# Tuning a minibinder against a Coemansia cyclin-like protein

The target, a cyclin-like domain-containing protein from Coemansia: MSTAVVVTPAADAIAGIQPPSLRLLQTAACSVKELLRPGGMVSSNLRSNFAHLMAGSPPALPPIETFVCTVARTLGVSALVVATSLVYVERLSGRLPRSASGRADTPYRIFLAALLLADKYWSDRAVTIKSLVVAAGGLFRHREILAMERALLRVLRFDLSVSPEHIRRFADDLGLDIGAA

The starting binder, 68 residues long: MSENPPTEKEAPVKELRRFLEENRDSLSDGEIEEMIADYEEYLRAFPGDFGPYARYFRYEVEVAKEFL

Predicted starting complex, target first:
Amino acid sequence: MSTAVVVTPAADAIAGIQPPSLRLLQTAACSVKELLRPGGMVSSNLRSNFAHLMAGSPPALPPIETFVCTVARTLGVSALVVATSLVYVERLSGRLPRSASGRADTPYRIFLAALLLADKYWSDRAVTIKSLVVAAGGLFRHREILAMERALLRVLRFDLSVSPEHIRRFADDLGLDIGAA
Amino acid sequence: MSENPPTEKEAPVKELRRFLEENRDSLSDGEIEEMIADYEEYLRAFPGDFGPYARYFRYEVEVAKEFL
């Protein structure tokens, strides 16, 4: 049973119980918010100001900070998991072309995908996609979250590797307390 | 806190099976094949990764193949 002993005791002990601080969650929200410039959907339609008044209801998006906090707390993910998701967002940032643009909901999608991958990386009892759907207020369907997970894997070139030392150093560099992870 | 035992490591696998059962009609064989290919590429790219993530993808590949 060669795989039964691949456990990093210190990381497992810490990762399983410490919740993310508000500061860490705010940092995660900021990270995905700044990853892509929000679309330059500057409606310069001075002549057609009526277009936005006649449009149907836009998608209701909560503030990204509220969304991140709600999702993470509802799911009960650890500080280690949230910090790992930040590492994945940082790696994504380094792989996106400068011309990359997103939709208004792109930061929300990226956060969910990064969180799911990070949780699966550390947790023997990973959150389910159905629980992500509920925690996200139904903004994204199960099928969409599956697709977002796979898309992020491809952009990361399937490199999810992190160590507790890397996460601790990453958090220290940002001035974030994630416990002894 | 949680007095119930957490779901086993296979919870994402059980969830994927339920999702595919509920949504098979809205998914093409090609979409399922792409899903399998992505999970298999992770496993190929990181053969020495013994974390829970590799186990999830191995199980997810097995489940997804049942629907082809």

The site on the target includes a helical stretch around K120 and Y121, a loop from S123 to T128, a helix face running from H142 to R154, and a loop bearing F158 and L160. All structures and binding outcomes here, however plausible, are computed predictions and not measurements. Each variant is compared with the parent sequence, meaning the best design up to that point.

## The loop after helix 2

Problem: Binder F46 sits in the loop following helix 2. What does F46N do?

Solution: The variant is far more likely to bind, by the model. The starting binder has no reliable placement on the target, whereas this one docks with N46 hydrogen-bonded to the backbone of target F158. A small amide probably suits this backbone better than a ring with no hydrogen-bonding groups. F46N is carried forward.

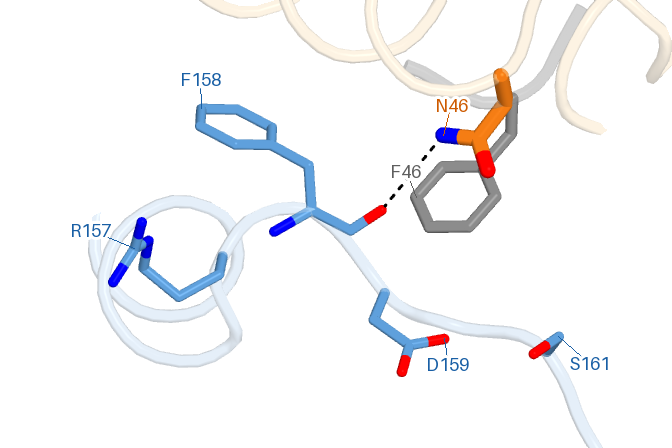
F46N, with the old side chain in gray, the new one in orange, and target R157, F158, D159 and S161 in blue. In every panel, a dashed line is a polar contact in that particular model; a bond that most other predictions lack is treated as absent in the text.

## Along helices 1 and 2

Problem: How does E15V, in binder helix 1, fare?

Solution: By the model, binding becomes far less likely. E15 rests against target T128, I129 and H142 and hydrogen-bonds to the backbone of I129 and K130. Valine's short, nonpolar side chain cannot accept those bonds, which may be why no dependable complex emerges.

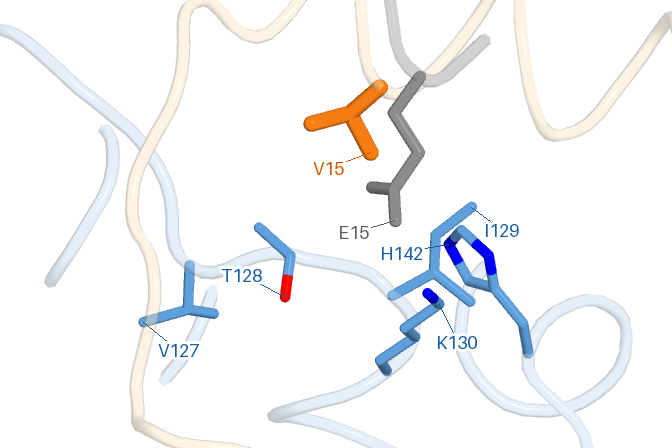
E15V beside target T128, I129, K130 and H142.

Problem: One turn along the same helix, what follows from F19Q?

Solution: The model rates this variant far less likely to bind. The F19 ring lies against target H142, R143 and L146, but with glutamine the docking becomes uncertain. A polar amide presumably covers the leucine and its neighbors poorly.

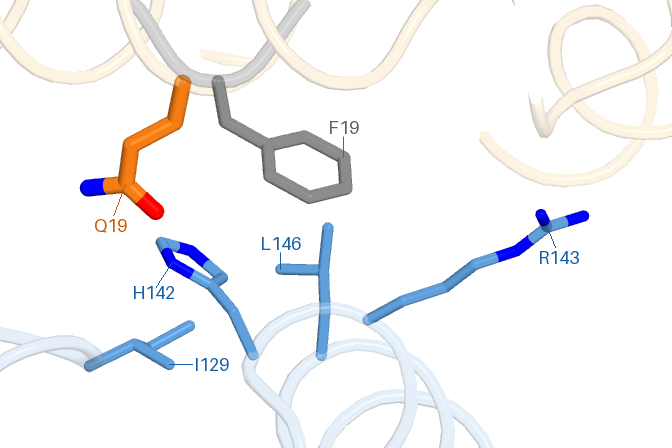
F19Q laid onto the parent's pose, with target I129, H142, R143 and L146.

Problem: In binder helix 2, D38W exchanges a small acid for a large aromatic. What happens?

Solution: Predicted binding is far less likely. D38 forms salt bridges with target R150 and R154 and sits against R154 and F158, while the variant has no clear binding mode. Tryptophan removes the charge that pairs with the arginines, and its bulk may also interfere.

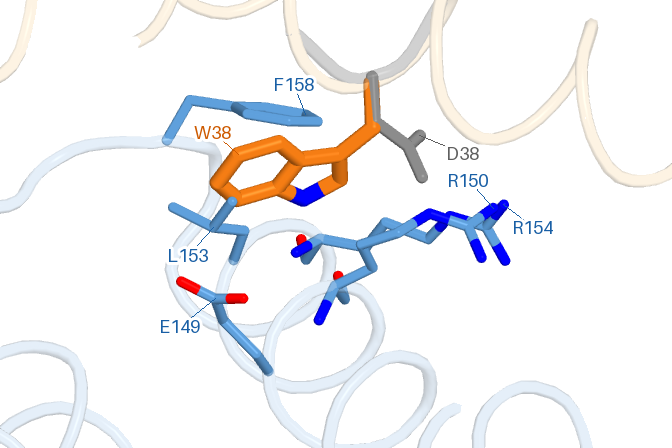
D38W superimposed on the parent's pose, near target R150, R154 and F158.

Problem: What about E34Y, one turn earlier in helix 2?

Solution: It is less likely to bind, by the model. Both side chains only graze target R150, so the contacts do not explain the drop. Losing a negative charge near that arginine is one possible cause.

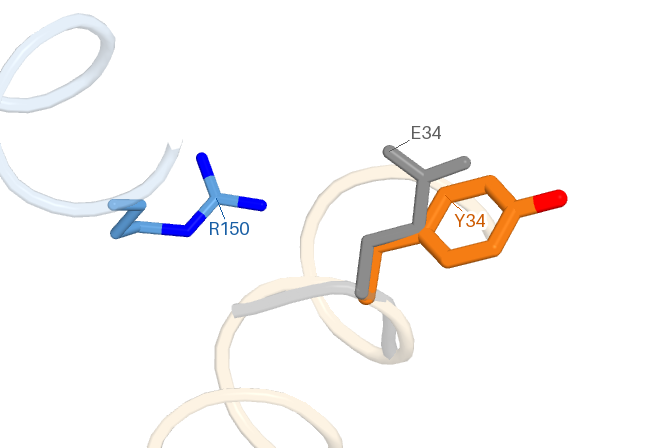
E34Y and target R150, with the old binder laid onto the new pose.

Problem: E15K reverses a charge on binder helix 1. What is the effect?

Solution: The model finds binding far less likely, and it cannot place the binder with confidence. Lysine has the length that valine lacks, yet cannot accept hydrogen bonds from the backbone of target I129 and K130. This suggests that reach alone is not enough.

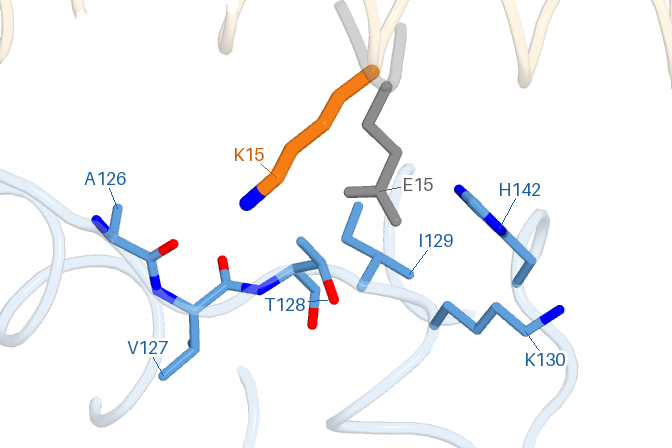
E15K laid onto the parent's pose, with target A126 through K130 and H142.

Problem: Does E41Y, in binder helix 2, change the outlook?

Solution: The variant is about as likely to bind as the parent sequence, by the model. Either residue leans on target F158. The binder shifts, bringing its K9 against target A126 and V127 and into a backbone hydrogen bond with R125, but with no net benefit. E41 stays.

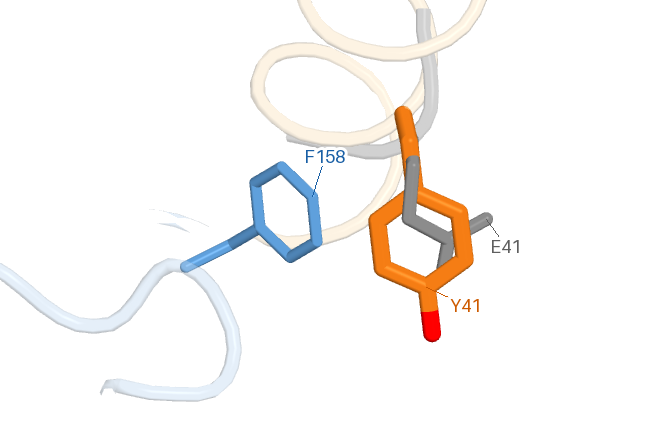
E41Y next to target F158.

Problem: How does the binder respond to F19S in helix 1?

Solution: Binding is far less likely in the model, and no settled complex appears. Serine is probably too small and polar to replace the ring against target H142, R143 and L146. Together with F19Q, this points to a need for nonpolar bulk.

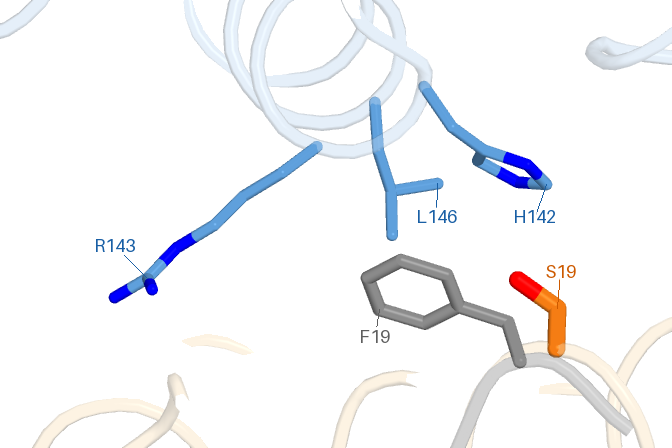
F19S overlaid on the parent's pose, beside target H142, R143 and L146.

Problem: At the end of binder helix 1, what does S26R do?

Solution: The modelled likelihood of binding hardly changes. S26 makes a backbone hydrogen bond to target R143, whereas R26 only brushes that residue. The bond appears dispensable, and the parent sequence stands.

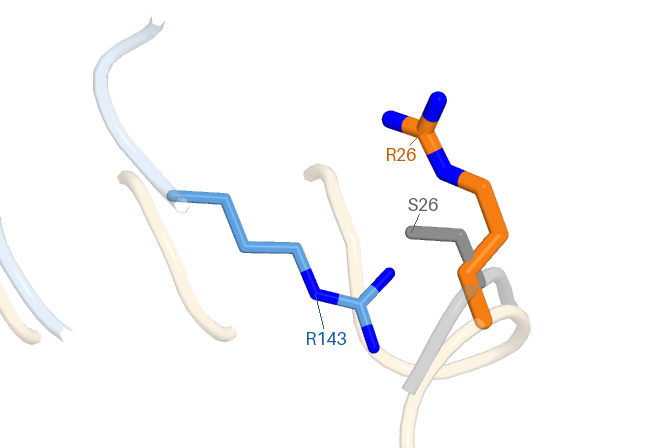
S26R beside target R143.

Problem: Y42F removes a hydroxyl from binder helix 2. What results?

Solution: This variant is less likely to bind, by the model. Y42 contacts target F158, and F42 touches L160 as well. Elsewhere, binder E8 gains a salt bridge with target R125, and binder F50 meets target Y121 and S161. These gains leave the decline unexplained, and show that added contacts need not improve a design.

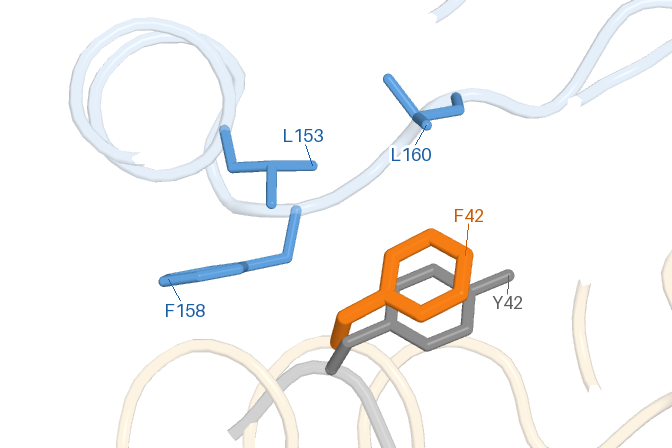
Y42F among target L153, F158 and L160.

## The binder's N-terminal end, helices and loops

Problem: Binder P6 lies at the start of helix 1. How does P6V compare?

Solution: By the model, it is more likely to bind. Proline has no consistent target contact, while V6 nestles against target V134 and makes a backbone hydrogen bond to S131. The pose moves, and binder K9 gains contact with target R125 and A126, including a backbone hydrogen bond to R125. Replacing proline frees the backbone, which may help this end reach the target. P6V joins F46N in the parent sequence.

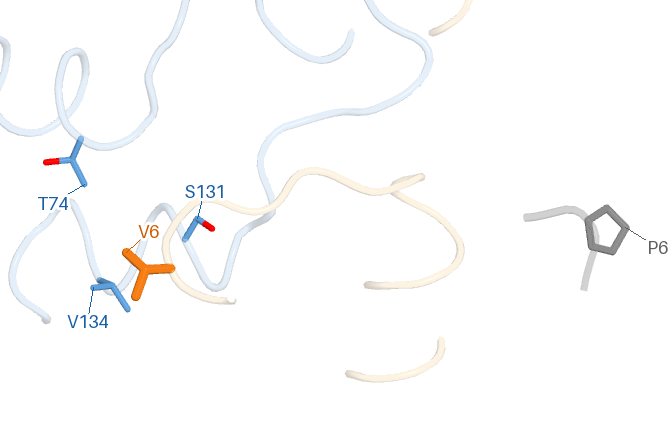
P6V with target T74, S131 and V134, the old binder laid onto the new pose.

Problem: With V6 now in the binder, what does Y42F do?

Solution: Here the model makes binding far less likely. Both rings contact target F158 and L160, but other interactions disappear: binder K9's backbone bond to target R125, binder E10's contact with target T128, and binder Y56's with target D124. Since removing the hydroxyl hurts in both backgrounds, it may help position the binder, though it shows no hydrogen bond to the target.

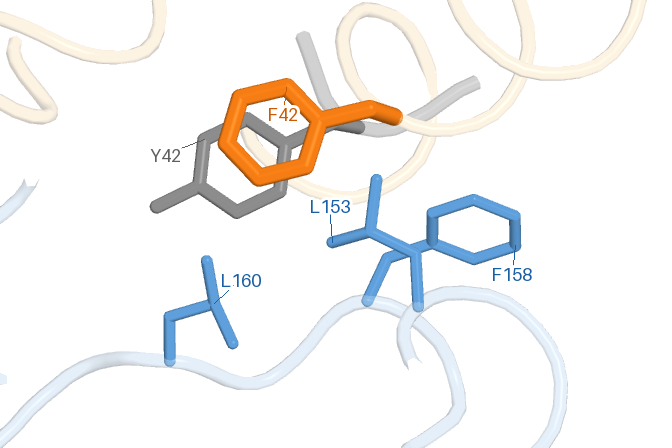
Y42F shown with target L153, F158 and L160.

Problem: What comes of L27N, in the binder loop after helix 1?

Solution: The predicted result is a design less likely to bind. Leucine's packing against target R143 gives way to a hydrogen bond. Binder Y56 gains contact with target A126 and a bond to its backbone, while binder K9 loses its hold on target R125 and A126. The new interactions apparently do not repay the lost ones.

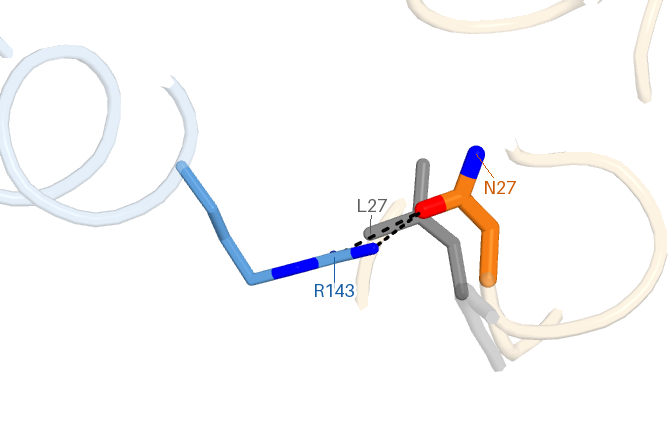
L27N next to target R143.

Problem: E15Y puts an aromatic ring on binder helix 1. How does it fare?

Solution: It is far less likely to bind, by the model, which finds no convincing placement. Tyrosine can form hydrogen bonds, but its bulky, neutral side chain probably cannot mimic a carboxylate at the backbone of target I129 and K130.

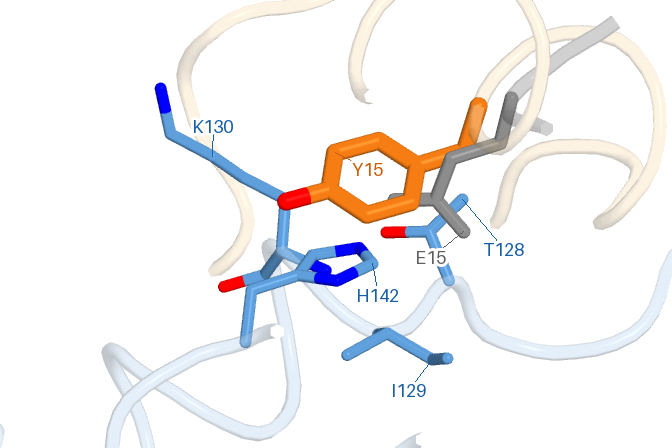
E15Y with target T128, I129, K130 and H142.

Problem: What if binder helix 1 gains an acid through S26E?

Solution: Binding stays about equally likely in the model. Both residues make a backbone hydrogen bond to target R143, and glutamate adds no salt bridge. With either charge tolerated, the side chain seems to matter little. S26 is retained.

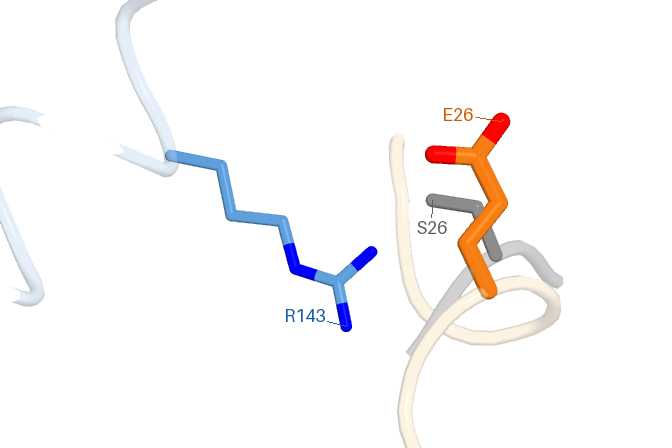
S26E beside target R143.

Problem: In the binder loop after helix 2, what does N46L do?

Solution: The model judges the variant far less likely to bind and cannot dock it reliably. Leucine resembles asparagine in size, but its side chain cannot hydrogen-bond to the backbone of target F158. Phenylalanine also fares poorly, so asparagine's advantage probably lies in its polar amide more than its size.

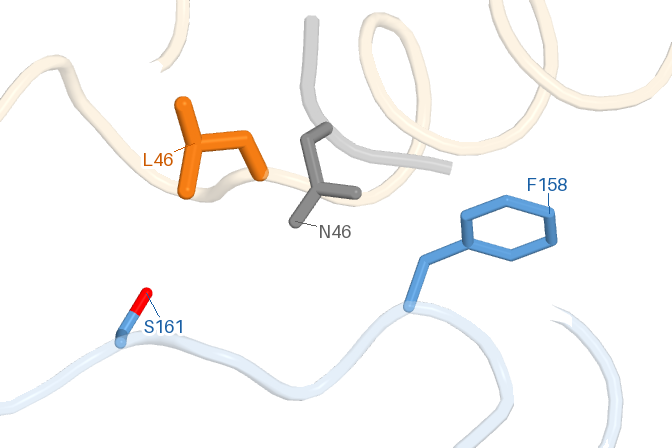
N46L near target F158 and S161.

## Helix 3 and the end of helix 2

Problem: What is the effect of Y53L, in binder helix 3?

Solution: Binding becomes far more likely, by the model. Y53 contacts target L117, K120, Y121 and L160 and hydrogen-bonds to E149. L53 keeps only K120 and Y121, adding a backbone-to-backbone hydrogen bond with K120. As the binder shifts, its S26 hydrogen-bonds to target R143, its P52 meets target Y121, and its Y56 bonds to the backbone of target A126. Binder K9 releases target R125 and A126. The smaller side chain may let helix 3 sit closer. Y53L is carried forward.

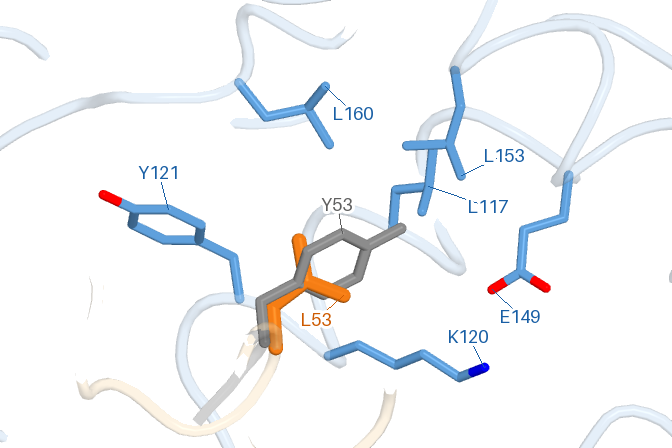
Y53L among target L117, K120, Y121, E149, L153 and L160.

Problem: At the end of binder helix 2, how does A45V compare?

Solution: The model sees it as about equally likely to bind. Alanine scarcely reaches target F158 and valine rests against it, but binder E60 loses its salt bridge with target K120. The changes may offset each other, and A45 remains.

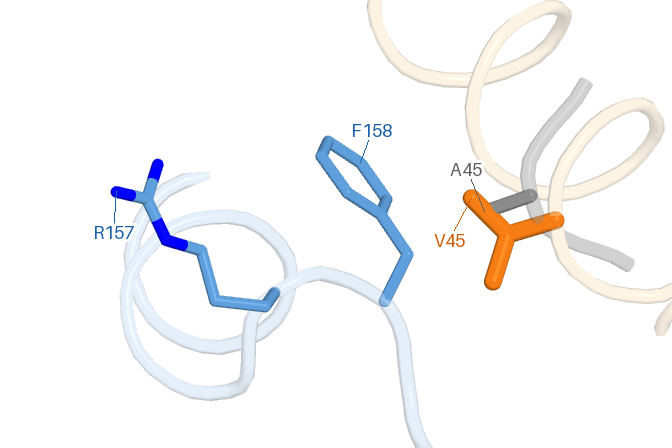
A45V beside target R157 and F158.

## The whole interface

The best design overall carries P6V, F46N and Y53L and is far more likely to bind than the start, by the model.

Its sequence: MSENPVTEKEAPVKELRRFLEENRDSLSDGEIEEMIADYEEYLRANPGDFGPLARYFRYEVEVAKEFL

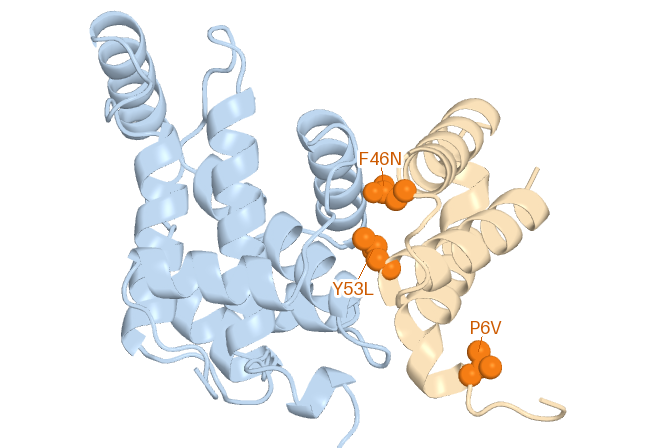
The final complex, with the target in pale blue, the binder in pale orange, and the side chains changed by P6V, F46N and Y53L as orange spheres.

The predictions favor a binder that meets the target's backbone with well-fitted polar groups: binder E15 at target I129 and K130, and binder N46 at target F158. On the target's helix face, they favor the nonpolar ring of binder F19 near H142 and L146, and the acid of binder D38 at R150 and R154. Near target K120 and Y121, they prefer leucine to tyrosine at binder position 53. Binder P52, R55, Y56 and E60 also engage that region, although no variant tests them.

Within the binder, the predictions also favor keeping the Y42 hydroxyl, the nonpolar L27 and the acidic E34. Valine is preferred to proline at position 6, though its contacts are not evident in the final complex. Positions 26, 41 and 45 tolerate the edits tried. The changes to avoid are replacing the acid at 15 or 38, putting a polar side chain at 19, or putting a nonpolar one at 46.